The target was a Clostridium glycosyltransferase, possibly a single domain of it. Its site comprised an exposed β-strand edge and the largely hydrophobic helix faces on either side. Every statement here about structure or binding rests on computation, not experiment.

Target sequence: MNNIVFLHSSSELYGSDRSLLNLVKNLDKDKFNITVILPEDGPLVDKINRFDNVEVIINELAVLRRKNLSLSGMSQYFIMLIKSIKFINNLIKEKNIDIVYTNT

Starting 66-residue minibinder: DPDDAEAAAEFARIINTYFAKKGLRAIQNPPDYDGDPDDPDYFAQVLEYKPDGTAQPVKDPLKLKN

In the starting model, the binder's first helix lay against target Leu81, Ile85 and Ile88, its first strand paired with target Asp98 through Thr102, and its loops reached target Leu23, Leu27 and Phe32.

## Variant 1

With Leu24→Phe and Arg25→Lys in place, predicted binding fell. The phenylalanine kept the leucine's contacts with target Ile92 and Ile97 but lost Asp98. Lysine preserved the backbone pairing with target Asp98 and Val100, making the bulkier ring the likelier, though unproven, cause.

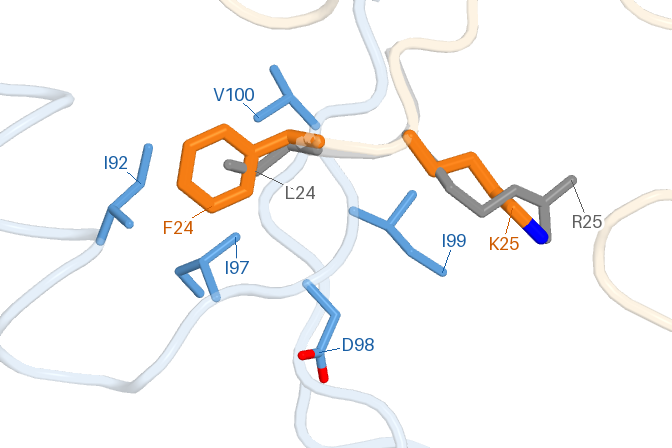
Leu24→Phe and Arg25→Lys beside target Ile92 and Ile97 through Val100, with old side chains gray, new ones orange and target residues blue. Throughout, dashed lines are the polar contacts of just the one model drawn; the text follows the consensus of the predictions, so the two can differ.

## Variant 2

The variant with Ala7→Glu and Glu10→Arg was predicted to bind about as tightly as the current lead, still the starting design. Alanine had nestled against target Arg65 and Arg66, whereas glutamate only grazed Arg66, Leu69 and Tyr77. Arginine gave up a faint contact with target Tyr77. Neither new charge found a steady partner, and neither was kept.

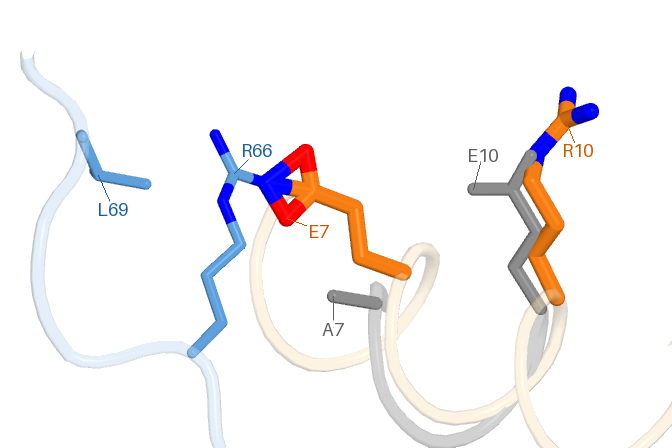
Ala7→Glu and Glu10→Arg near target Arg66 and Leu69, with the old binder laid onto the new pose.

## Variant 3

When Asn16→Ala and Leu47→Lys were applied, computed binding went up. Alanine gave up a hydrogen bond to target Thr102, and binder position 47 made no lasting contact before or after. The binder resettled: its Phe11 reached target Tyr77, its Ile15 met Leu81, and its Asn29 exchanged hydrogen bonds to Thr104 for one to Tyr101. The gain may have come from this repositioning, although neither swap was tested alone. Both were carried forward.

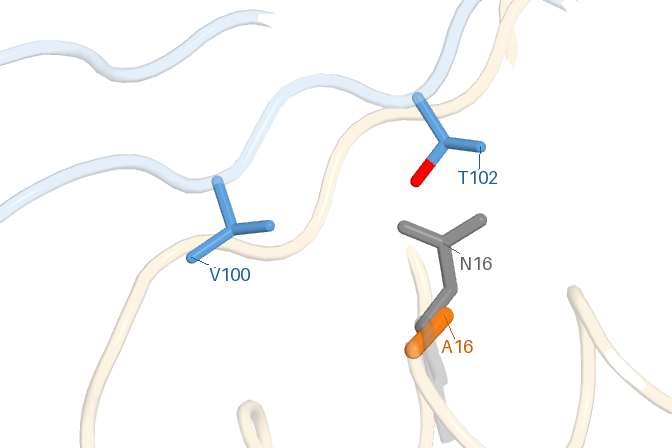
Asn16→Ala near target Val100 and Thr102.

## Variant 4

For Asp32→Glu, modelled binding deteriorated. The aspartate's backbone had hydrogen-bonded to that of target Thr104, which glutamate only brushed. With charge unchanged, the longer side chain may have unsettled the loop.

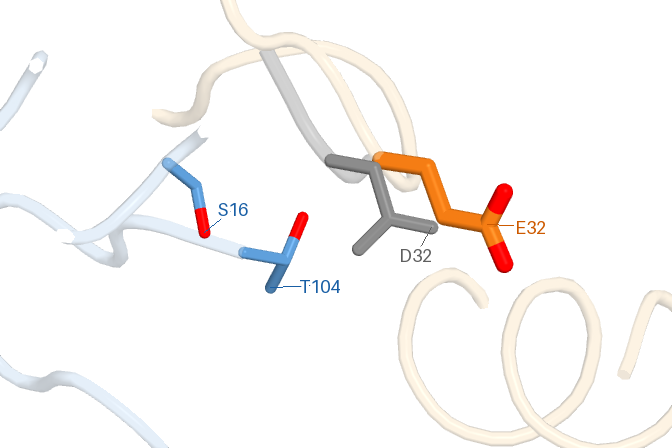
Asp32→Glu near target Ser16 and Thr104.

## Variant 5

The variant with Asn29→Ser and Val46→Thr was expected to bind less strongly. Serine kept the backbone link to target Thr102 but lost the hydrogen bonds to Tyr101 and Asn103, plausibly because it was too short. Threonine, like valine, merely skimmed target Tyr101, so the contacts pointed toward binder position 29.

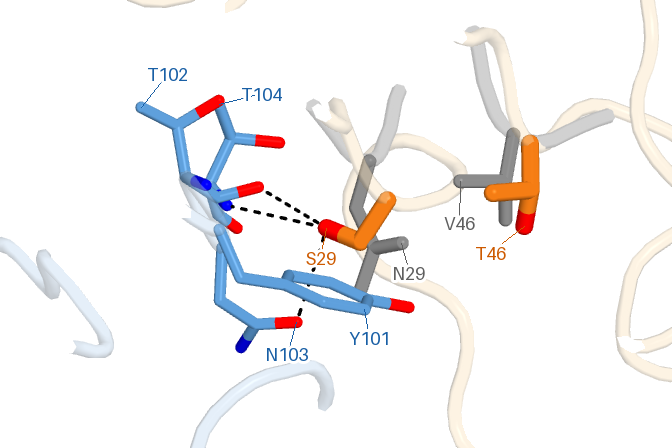
Asn29→Ser and Val46→Thr beside target Tyr101 through Thr104.

## Variant 6

Incorporating Tyr42→Phe reduced predicted affinity. Tyrosine had lightly touched target Ser19, Leu23 and Tyr101, while phenylalanine grazed only Asn22. The binder moved, and its Asn29 lost side-chain contact with target Tyr101. The hydroxyl had no evident bonding partner on the target, so its role remained unclear.

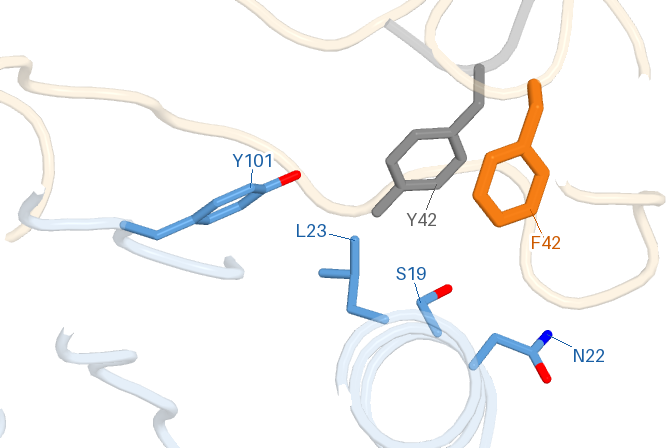
Tyr42→Phe near target Ser19, Asn22, Leu23 and Tyr101.

## Variant 7

With Asn29→Tyr and Phe43→Leu in place, computed binding fell sharply. Tyrosine reached target Phe6, Leu20 and Leu23 and hydrogen-bonded to His8, but lacked asparagine's bonds to Tyr101 and Asn103. Leucine lost faint contacts with target Leu23 and Tyr101. The binder shifted, its Ile14 leaving target Leu81 and its Pro37 leaving Leu23, so the new ring may have gained contacts at the expense of overall fit.

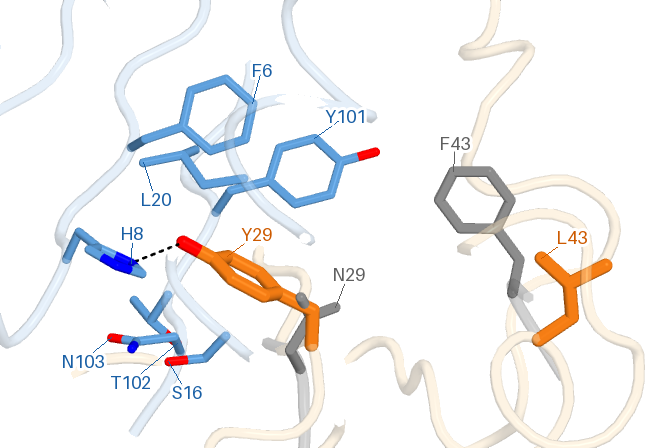
Asn29→Tyr and Phe43→Leu with target Phe6, His8, Ser16, Leu20 and Tyr101 through Asn103.

## Variant 8

The Ile15→Tyr variant was predicted to bind less tightly than the current lead. Isoleucine had rested on target Leu81. Tyrosine added Leu7, Leu61, Ser84 and Ile88, with hydrogen bonds to Ser84 and the Ala62 backbone. However, the binder moved and its Phe11 lost target Leu64, Tyr77 and Leu81, suggesting that one ring had displaced another.

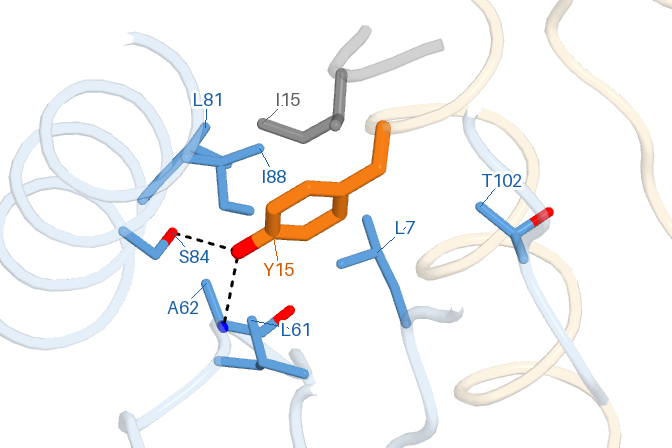
Ile15→Tyr among target Leu7, Leu61, Ala62, Leu81, Ser84, Ile88 and Thr102.

## Variant 9

When Val46→Trp was applied, modelled binding went down. Tryptophan lay against target Leu23 and Tyr101, where valine had only skimmed the latter. Contacts along the binder's first helix were reshuffled, with both gains and losses, and did not clearly explain the decline.

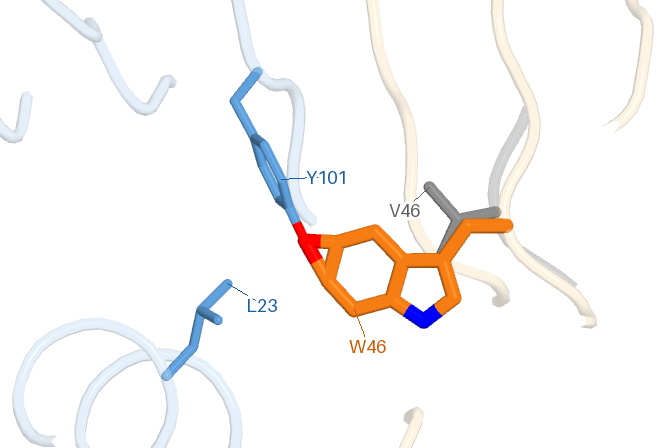
Val46→Trp beside target Leu23 and Tyr101.

## Variant 10

For Glu10→Val with Pro37→Asp, predicted binding deteriorated markedly. Valine lost only a faint contact with target Tyr77. Proline had sat against target Asn22 and Leu23, whereas aspartate hydrogen-bonded to Asn22 and left Leu23. Replacing a rigid, nonpolar ring with a charge beside leucine was plausibly costly, although the helix swap could have contributed.

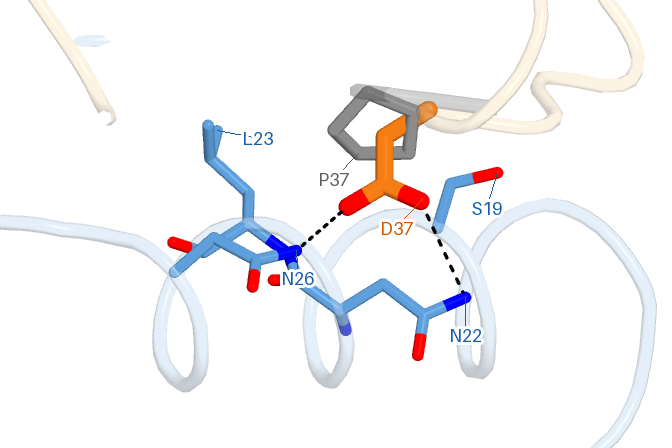
Pro37→Asp near target Ser19, Asn22, Leu23 and Asn26.

## Variant 11

The variant with Leu24→Ile and Pro37→Asp was expected to bind less strongly. In an altered pose, isoleucine kept target Ile92 but traded Ile97 and Asp98 for Ile99 and Val100. Aspartate again lost target Leu23 and now scarcely reached Asn22. This added to the suspicion against removing the proline, without isolating it.

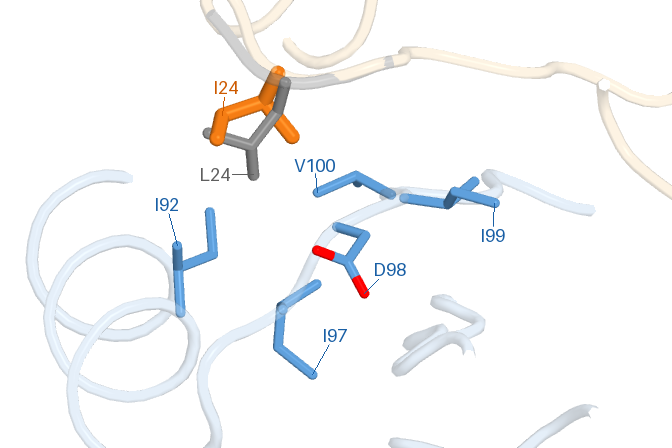
Leu24→Ile beside target Ile92 and Ile97 through Val100.

## Variant 12

Incorporating Phe19→Tyr boosted predicted affinity. The ring retained its contacts with target Ile88, Asn89, Ile92 and Val100 and gained hydrogen bonds to Asn89 and the Ile85 backbone, while binder Tyr18 gave up its own bond to Asn89. The hydroxyl apparently found polar partners at the rim of a hydrophobic patch without dislodging the ring. This variant became the current lead.

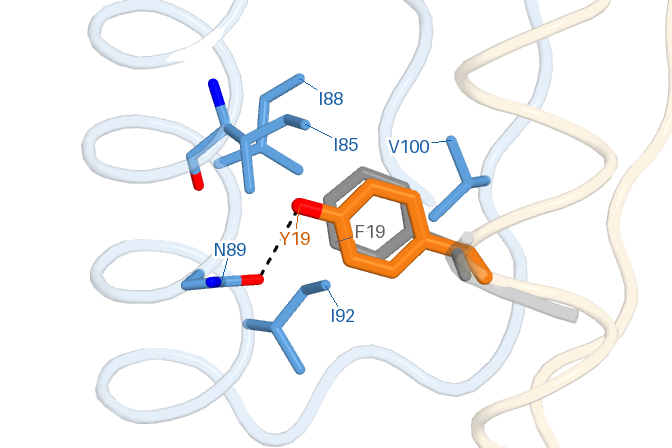
Phe19→Tyr among target Ile85, Ile88, Asn89, Ile92 and Val100.

## Variant 13

With Asp3→Asn and Arg25→Lys in place, computed binding stayed level. Asparagine loosened the contact with target Arg66, and binder Leu62 lost its hydrophobic contacts. Lysine again preserved the strand pairing and the contact with target Ile99, consistent with binder position 25 acting mainly through its backbone. Neither swap was retained.

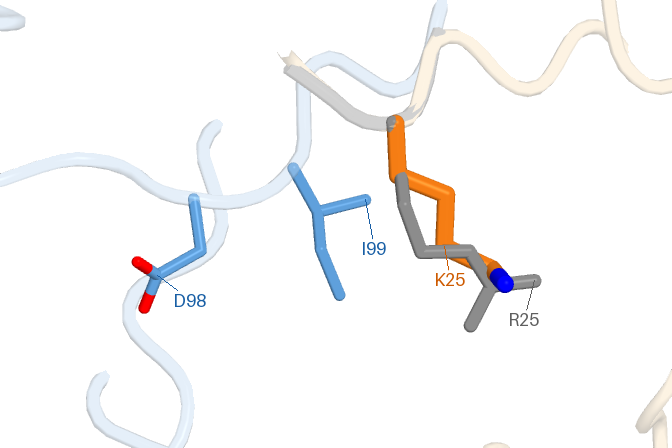
Arg25→Lys beside target Asp98 and Ile99.

## Variant 14

The variant with Ala44→Gly and Lys63→Pro was predicted to bind more tightly than the current lead. Binder position 44 stayed clear of the target. Lysine had only grazed target Phe32, whereas proline settled against Lys31 and Phe32 and formed a backbone hydrogen bond with Asp28. Proline may have stiffened the binder's tail in a suitable shape, though an indirect effect of glycine could not be excluded. Both swaps were carried forward.

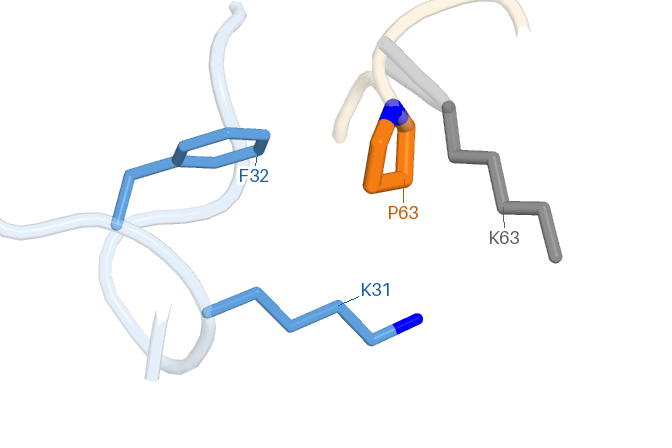
Lys63→Pro beside target Lys31 and Phe32.

## Variant 15

When Leu24→Val and Leu62→Phe were applied, modelled binding went down steeply. Valine lost target Ile92 and only brushed Ile97 through Val100. Phenylalanine lost target Leu27 and Tyr101 and scarcely reached Phe32. Both hydrophobic anchors loosened, perhaps because one residue was too short and the other too bulky.

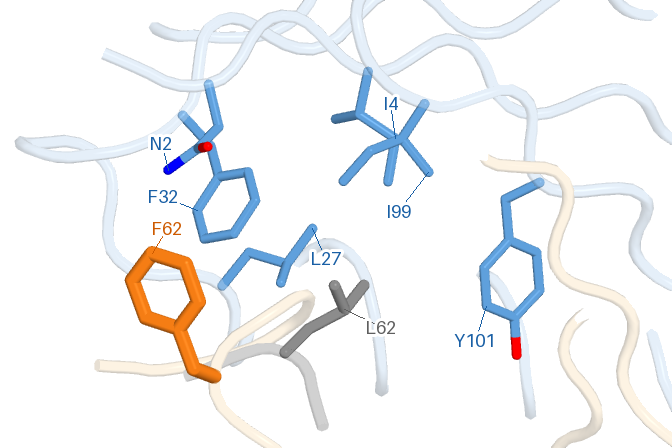
Leu62→Phe near target Asn2, Ile4, Leu27, Phe32, Ile99 and Tyr101.

## Variant 16

For Asp32→Gly with Phe43→Trp, predicted binding held steady. Glycine, unlike glutamate earlier, kept the backbone bond to target Thr104. Tryptophan firmed up the contacts with target Leu23 and Tyr101, but binder Gln28 and Asp38 lost hydrogen bonds to target Thr102 and Asn26, respectively. Gains and losses may have cancelled, and the current lead stood.

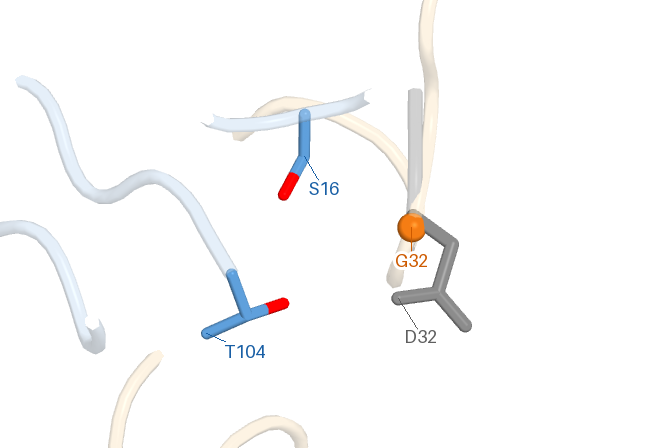
Asp32→Gly near target Ser16 and Thr104.

## Variant 17

The Tyr18→Glu variant was expected to bind less strongly. Tyrosine had covered target Ile85, while glutamate made no lasting contact. A charged side chain was presumably a poor substitute over this hydrophobic surface.

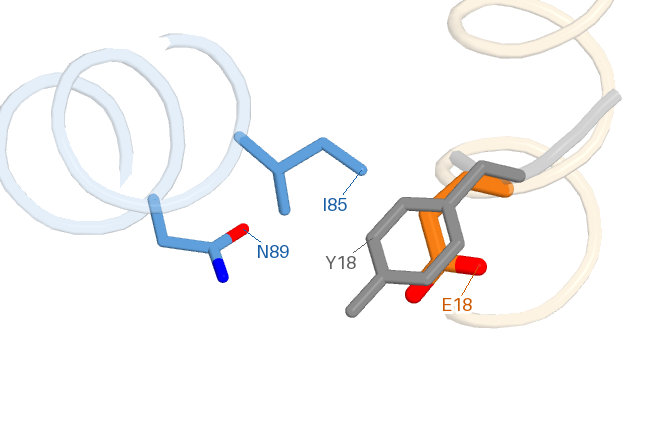
Tyr18→Glu near target Ile85 and Asn89.

## Final design

The best design was variant 14, carrying Asn16→Ala, Phe19→Tyr, Ala44→Gly, Leu47→Lys and Lys63→Pro. It was predicted to bind far better than the starting design, with a confidently modelled interface.

Final sequence: DPDDAEAAAEFARIIATYYAKKGLRAIQNPPDYDGDPDDPDYFGQVKEYKPDGTAQPVKDPLPLKN

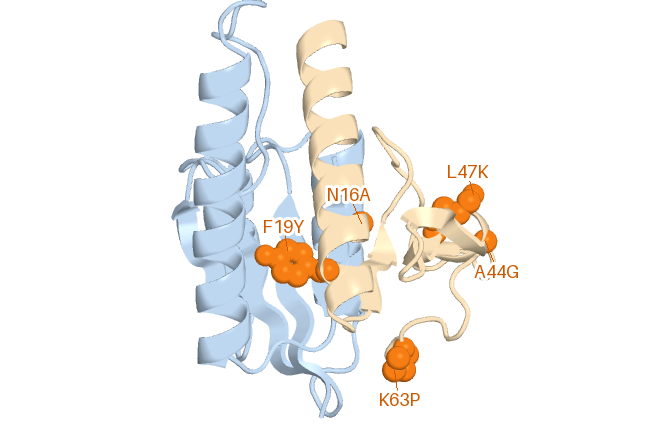
The final complex, with the target pale blue, the binder pale orange and side chains that differ from the start as orange spheres.

## What the target wanted

On the binder's first helix, the predictions favored hydrophobic residues that fitted together: Phe11, Ile14, Ile15 and Tyr18 against target Leu81, Ile85 and Ile88. The clearest single gain came from binder Tyr19, which combined ring packing with hydrogen bonds to target Ile85 and Asn89.

Along the target's strand edge, they favored backbone pairing through binder positions 25, 27 and 29, with arginine or lysine at 25 and asparagine at 29 to bond with target Tyr101 and Asn103. In the binder's loops, they favored leucine at 24 and 62, proline at 37 and 63, and tyrosine at 42, although the evidence for the leucines, the prolines and Asn29 came from paired swaps.

They argued against extra bulk at binder positions 15, 29 and 46, a longer acid at 32, and negative charge at 18 or 37, beside hydrophobic target residues. Added contacts at one position were no guarantee of better predicted binding when neighbouring contacts were lost.